# Nanobody variants against NMB1444

The target is the nucleoid-associated protein NMB1444 from Neisseria meningitidis serogroup B.

Target sequence: MFGKAGLGGLMKQAQQMQENMKKAQAKLAETEIEGEAGNGLVKITMTCAHEVRKIDISPDLIQEAADDKEMLEDLILAALKSARGKAEETANKTMGAFTQGLPPGVGDFFR

Starting nanobody, numbered sequentially along the chain: ELQLVESGGGLVQAGGSLTVSCAASGDITRFFAMGWSRQAPGKERELVAEILLMGTTKYADTVKGRFTISRDNAKNTLYLQMNSLKPEDTAMYYCAAYDYVAGKITEHWGQGTQVTVSG

Co-folded model of the target and the binder:
Amino acid sequence: MFGKAGLGGLMKQAQQMQENMKKAQAKLAETEIEGEAGNGLVKITMTCAHEVRKIDISPDLIQEAADDKEMLEDLILAALKSARGKAEETANKTMGAFTQGLPPGVGDFFR
Amino acid sequence: ELQLVESGGGLVQAGGSLTVSCAASGDITRFFAMGWSRQAPGKERELVAEILLMGTTKYADTVKGRFTISRDNAKNTLYLQMNSLKPEDTAMYYCAAYDYVAGKITEHWGQGTQVTVSG
């Protein structure tokens, strides 16, 4: 009694999951997070697809770094590292939660 | 209140080595920059070495290749290893640290430790 209805239901579920994963990935590409360094001296807005959208540098840092460009560069690098880490964490949580309801074996098919 | 306390200064022969330390009363990972400055009698204070949040180091031309700045986050301590010391290195050595608190960049200084190079 595992005929057409059983197999057809499993294939339908797999197709819905594939479409939902595609939608989740498209949503991640639009999802913004904010990395920062120096308690907000530099803030970077990045998508969960790692597109940098905005850099916000405190005027206080600009003044302090007038004769020390390496300090500014260091803080930008630190903020980028923070943003990348948050984007990866958000993407992993989104895709991980998405796969929790998969039937046994189906998740391997989408690797 | 944050305190920076330098130690390890003293009298040393030319060509010798010395390490000075700066112990912080709090977590030094809050600072986006830390460094060592020195002041010789009759001269202005000058930056000697700096270490940044990501670990980038900078040195005054007069000490490059002879001095090494480092930090130990677990001990909340900043170090300056000074090798091939010259009489011109004689100065009071100060620890500095920089953070951003309540919308302001704040500069913290220690009391200094004297380094005297003879010969």

All structures and binding effects here come from computation rather than measurement.

## CDR2 and the acidic helices

The first mutant combines L53V, M54D and T106E. The nanobody's Leu53 and Met54 make backbone hydrogen bonds to target Asp74, and Met54 also rests against Asp74 and Ala78. Binder Thr106 has no steady contact. Think of this trio as a large downgrade to predicted binding. No reliable pose emerges. A carboxylate beside Asp74 may be repelled, though the three mutations cannot be separated.

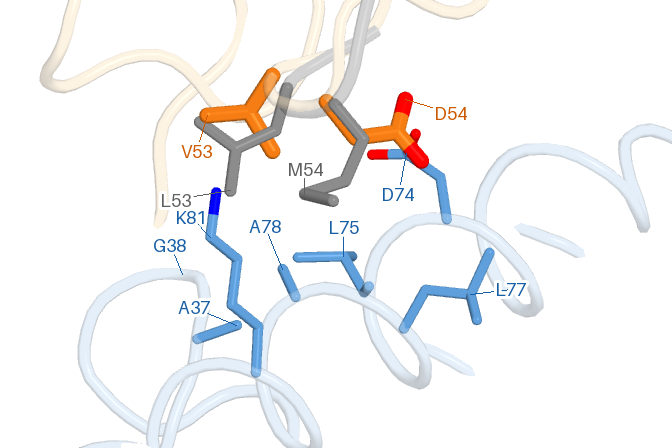
M54D and L53V overlaid on the baseline pose, with old side chains gray, new ones orange and target residues, including Asp74 and Ala78, blue. The close-ups each come from a single predicted structure, whose polar contacts are dashed; the description keeps to bonds found in a majority of the models.

Next, I105R replaces a CDR3 isoleucine that lies against target Leu41, Asp60 and Glu64. Our model estimates that binding is essentially unchanged, so the baseline stays. The arginine forms a salt bridge with Glu64, and binder Leu53 gains contact with target Ala78, perhaps offsetting the lost packing.

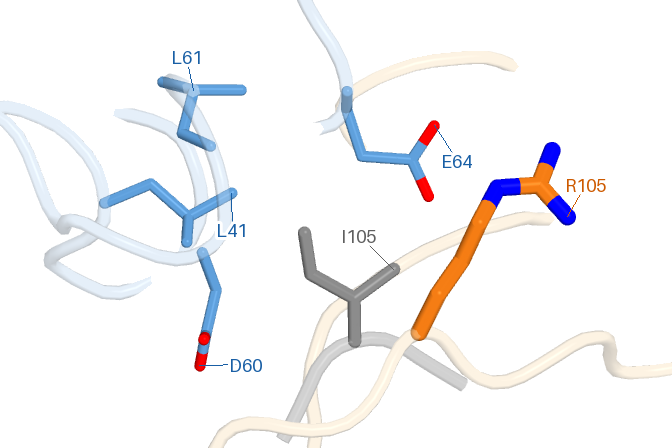
I105R beside target Leu41, Asp60 and Glu64.

L53V, T56R and V101S come together. Binder Leu53 bonds through its backbone to target Asp74, Thr56 only grazes that aspartate, and Val101 has no steady partner. Predicted binding is stronger than the baseline's, and all three are carried forward. Val53 keeps the hydrogen bond and adds packing against Asp74, Ser101 brushes target Asn39, and Arg56 lies along target Glu70 while pairing with Glu73. That salt bridge is a plausible contributor on so acidic a helix, but it is not tested alone.

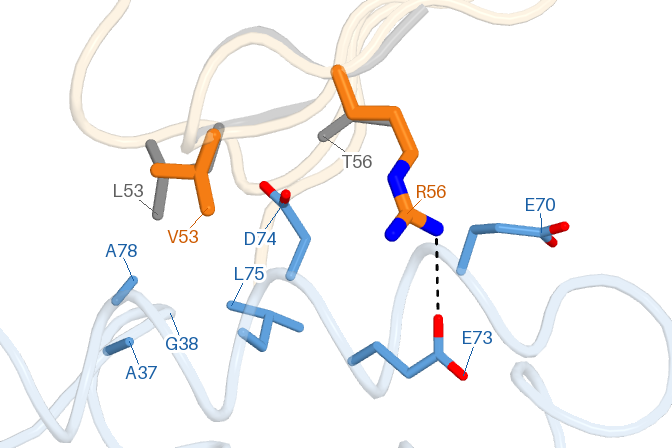
L53V and T56R with target Glu70, Glu73 and Asp74.

E50H, K58R and G103H alter a glutamate near the like charge of target Asp68, a lysine bridging target Asp68 and Glu70, and a glycine just reaching target Asp60. Modelled with the target, this mutant appears to bind far more weakly and is set aside. It has no dependable pose. Disturbing the lysine's salt bridges or crowding the glycine's position could outweigh any relief of repulsion.

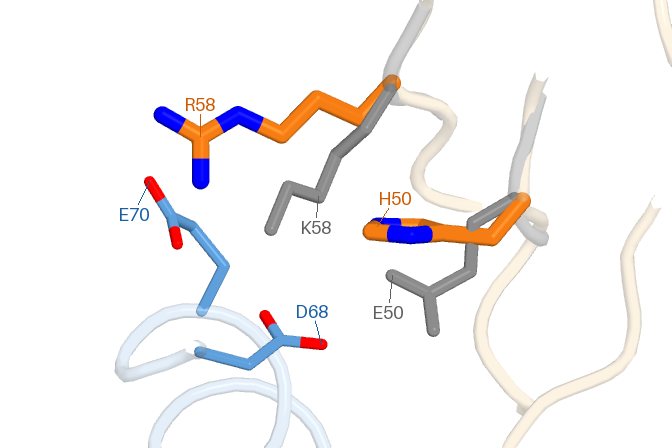
K58R and E50H overlaid on the baseline pose near target Asp68 and Glu70.

## The hydrophobic patch and its borders

F32N changes the CDR1 phenylalanine that sits on target Leu41, Met71 and Leu75. Read this mutation as a severe loss of predicted binding, so Phe32 stays. The model cannot place the mutant with confidence, probably because a small polar amide is a poor cover for three hydrophobic side chains.

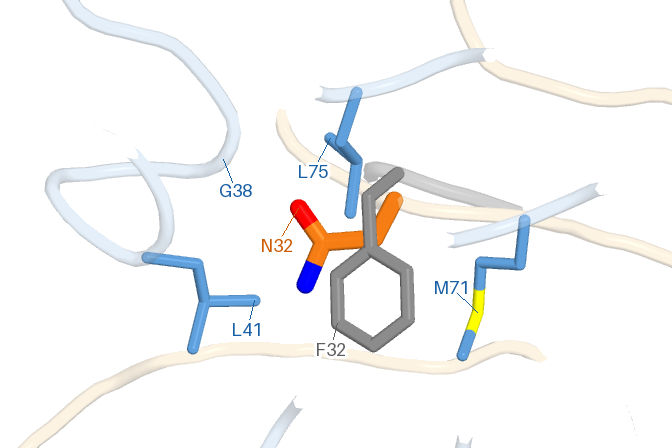
F32N facing target Leu41, Met71 and Leu75.

The next mutant carries L52W, R56K and Y100R. Binder Leu52 touches target Glu70, Met71 and Asp74; Arg56 pairs with target Glu73; and Tyr100 covers target Gly40 and Leu41, with a backbone hydrogen bond to Asn39. We estimate that the set sharply diminishes binding, and it is dropped. No trustworthy pose shows why, though losing the aromatic ring over Leu41 and adding bulk at position 52 are both candidates.

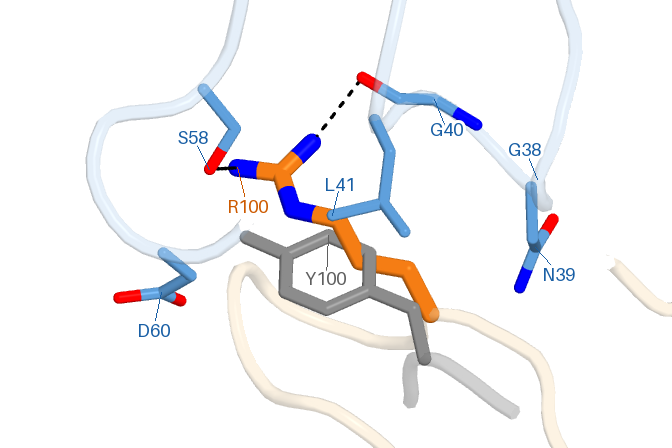
Y100R near target Asn39, Gly40 and Leu41.

## CDR2 along the Asp74 helix

M54L swaps a methionine lying against target Asp74, Ala78 and Lys81. Computed binding is on par with the baseline, which keeps Met54. Leucine preserves those contacts and the backbone hydrogen bond and also reaches target Leu77, while binder Val53 picks up target Leu75. Either aliphatic side chain seems adequate, and the extra contacts bring no evident benefit.

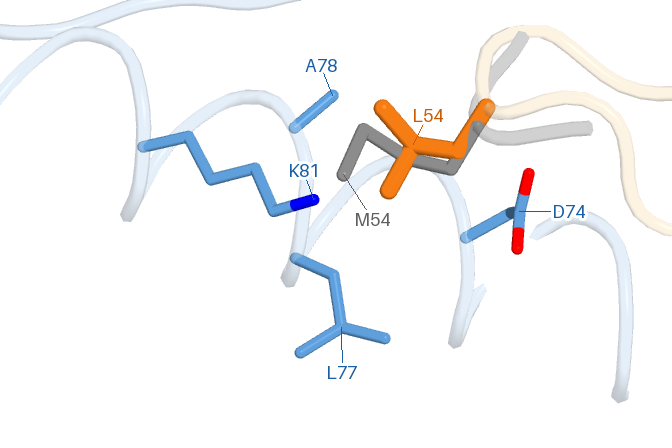
M54L against target Asp74, Leu77, Ala78 and Lys81.

K58Y replaces the lysine that pairs with target Asp68 and Glu70. In the model this mutant looks a far weaker binder, and it is not kept. No convincing pose is found. Tyrosine cannot form either salt bridge, so this single mutation suggests that the charge matters, although the ring may also fit badly.

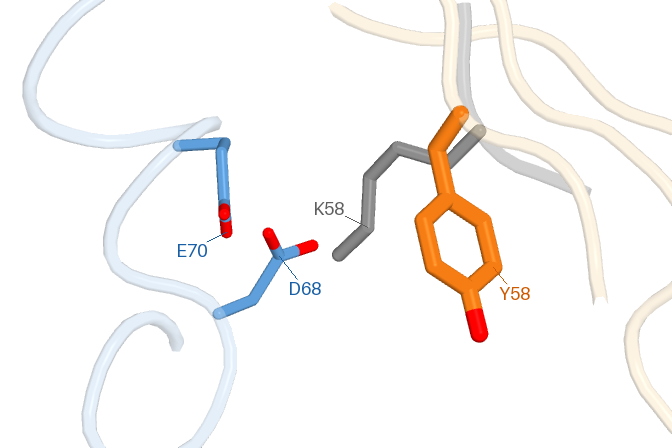
K58Y beside target Asp68 and Glu70.

V53L restores the starting leucine where valine contacts target Asp74 and hydrogen-bonds to it through the backbone. Think of it as an upgrade to predicted binding, and the new baseline. Leu53 retains only the hydrogen bond, so the contacts do not explain the gain. The result does suggest that the earlier triple owed its advantage to T56R, V101S or both.

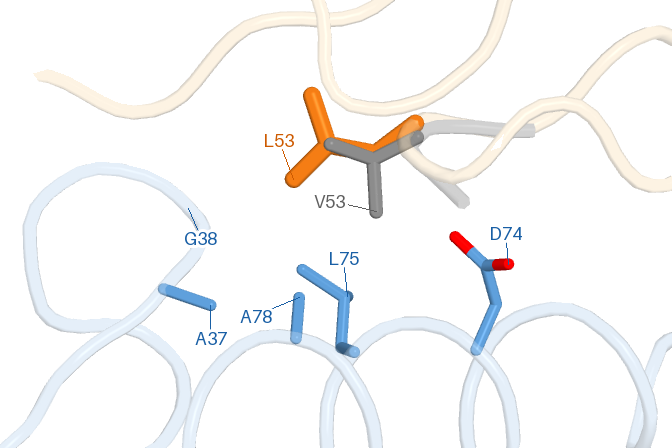
V53L near target Asp74, Leu75 and Ala78.

## CDR3 and the neighbouring loops

I105Y puts a ring in place of the isoleucine touching target Leu41, Asp60 and Glu64. Our model estimates greatly diminished binding, so Ile105 remains. Tyrosine keeps those partners and adds a hydrogen bond to the Asp60 backbone, but the pose shifts and binder Leu52 loses target Met71. A rigid ring may be harder to accommodate here than the flexible arginine.

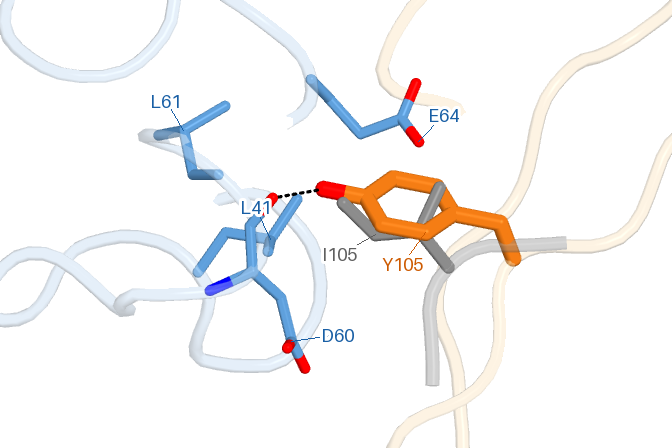
I105Y with target Leu41, Asp60 and Glu64.

M54Y, Y100V and G103V follow. Binder Met54 now spans target Asp74, Leu77, Ala78 and Lys81, Tyr100 engages target Asn39 and Leu41, and Gly103 skims target Asp60. Expected binding falls far below the baseline, which stands. With no credible pose, we can only suspect crowding at position 54 or 103, or reduced coverage of Leu41.

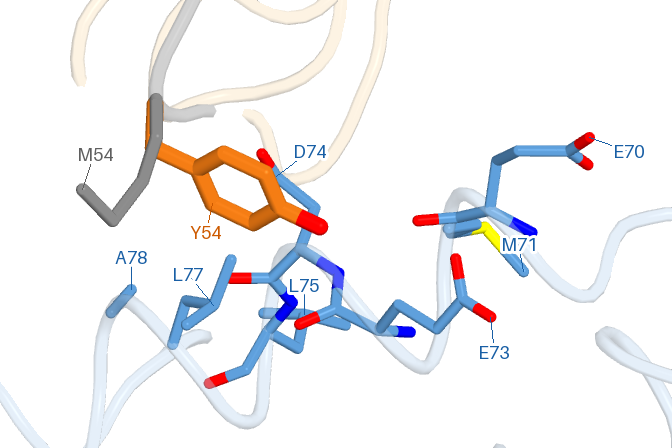
M54Y overlaid on the baseline pose by target Asp74, Leu77 and Ala78.

L52H, M54D and S101A change the leucine on target Glu70, Met71 and Asp74, that same methionine, and the serine grazing target Asn39. As modelled, this mutant seems a much weaker binder and is discarded. Its placement is uncertain. Making two hydrophobic contacts polar, one of them acidic and beside Asp74, is a likely cost.

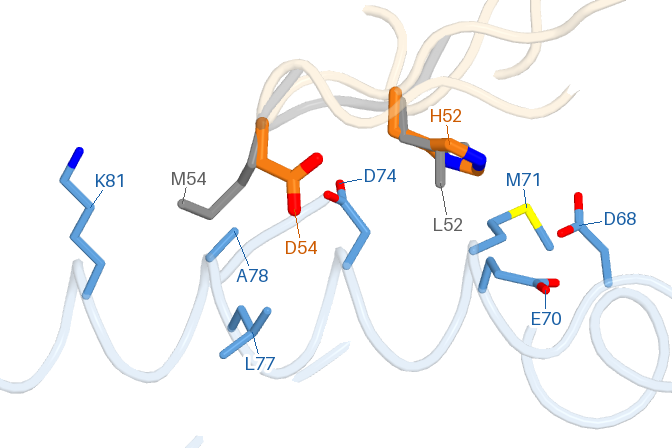
M54D and L52H overlaid on the baseline pose near target Glu70, Met71, Asp74 and Ala78.

M54E, D99E and S101V again alter binder Met54 on the Asp74 helix and Ser101 near target Asn39, along with binder Asp99, which has no steady contact. Count this set as a major downgrade in predicted binding, leaving the baseline as it is. Again there is no reliable pose. Every mutant with an acid at position 54 fares badly, consistent with repulsion from Asp74, but each carries other mutations too.

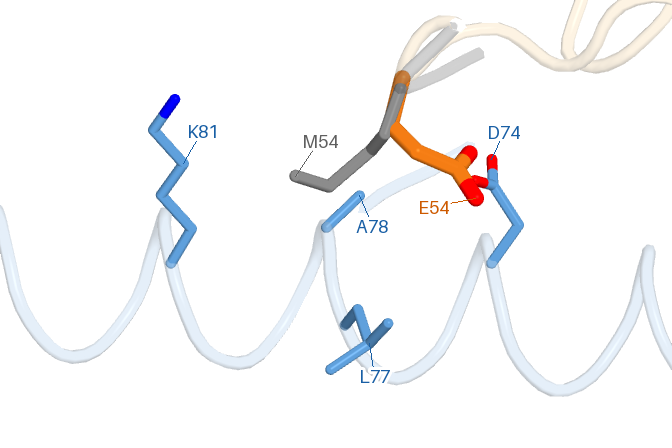
M54E overlaid on the baseline pose beside target Asp74, Ala78 and Lys81.

Y98K replaces a CDR3 tyrosine with no consistent target contact. The model estimates that it boosts binding, and it joins the baseline. Lys98 lies against target Glu64 and Met71 and forms a salt bridge with Glu64, while binder Met54 loses target Leu77. Lysine probably suits this spot because its hydrocarbon stem can meet the methionine while its charged tip meets the acid.

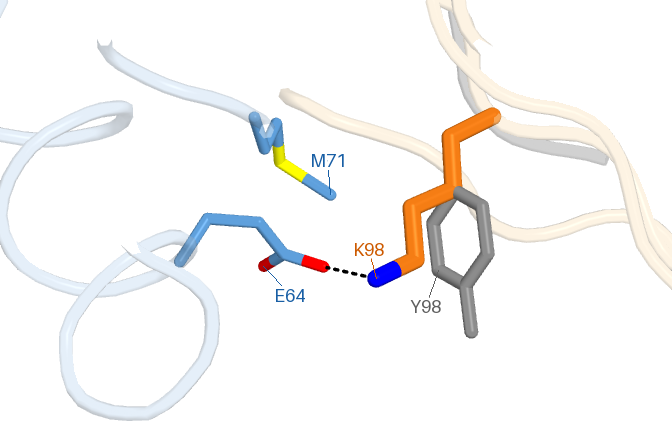
Y98K with target Glu64 and Met71.

L52W, S101G and I105V change the leucine on target Glu70, Met71 and Asp74, the serine by target Asn39, and the isoleucine on target Leu41, Asp60 and Glu64. Predicted binding is weaker than the baseline's, so none is kept. Trp52 and Gly101 retain their predecessors' partners, but Val105 leaves Leu41 and scarcely reaches the two acids. Binder Lys58 also loses its hold on Glu70. These losses may outweigh new contacts from binder Phe32 to target Glu64 and from binder Leu53 to target Leu75 and Ala78.

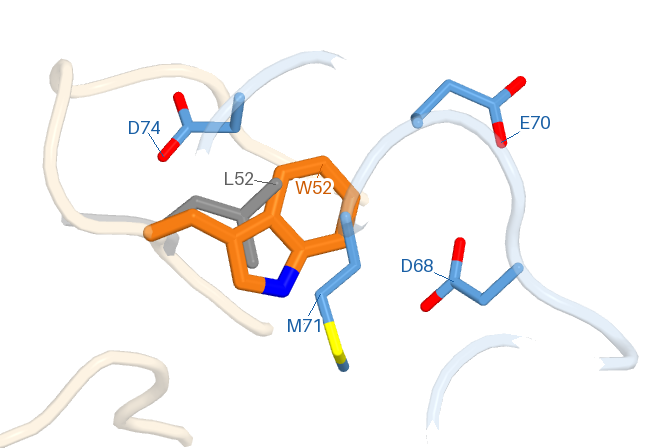
L52W among target Asp68, Glu70, Met71 and Asp74.

F32W enlarges the ring resting on target Leu41, Met71 and Leu75. Modelled in the complex, the mutant appears a weaker binder, and phenylalanine is retained. Tryptophan additionally reaches target Gly38 and Glu64, and binder Leu53, Met54 and Tyr100 gain contacts. However, binder Leu52 comes off target Glu70 and Met71, and binder Lys58 no longer lies against Glu70. The larger ring may be unseating that part of CDR2.

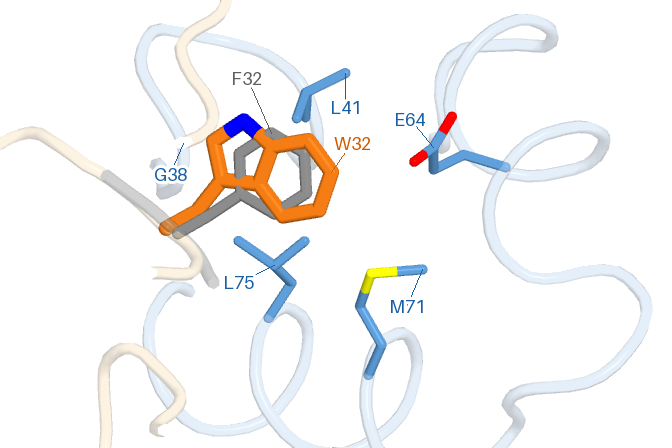
F32W with target Gly38, Leu41, Glu64, Met71 and Leu75.

## The whole interface

The best design carries T56R, Y98K and V101S. It is predicted to bind far better than the start, with moderate confidence in the modelled interface.

Final sequence: ELQLVESGGGLVQAGGSLTVSCAASGDITRFFAMGWSRQAPGKERELVAEILLMGRTKYADTVKGRFTISRDNAKNTLYLQMNSLKPEDTAMYYCAAKDYSAGKITEHWGQGTQVTVSG

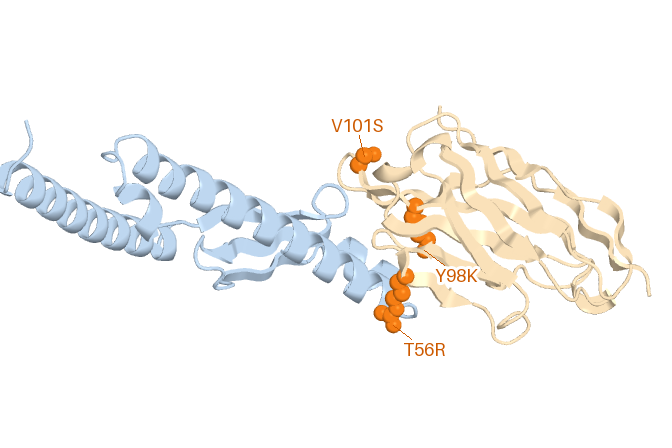
The final complex, with the target pale blue, the nanobody pale orange and side chains that differ from the start as orange spheres.

The predictions favor a hydrophobic centre bordered by positive charge. At the centre, binder Phe32 covers target Leu41, Met71 and Leu75, outperforming both asparagine and tryptophan. Binder Leu52, Tyr100 and Ile105 extend that packing, although positions 52 and 100 are never varied alone. Along the target's Asp74 helix, where the CDR2 backbone makes hydrogen bonds, the models prefer leucine to valine at binder position 53 and accept methionine or leucine at 54.

Around the border, they favor basic side chains within reach of the target's acids: Lys58 for Asp68 and Glu70, Lys98 for Glu64 and, less directly supported, Arg56 for Glu73. They argue against tyrosine at binder position 58 or 105 and, from combined mutations only, against an acid at 54. Added contacts are not enough to improve predicted binding, particularly when a larger ring gains them while CDR2 loses some of its own.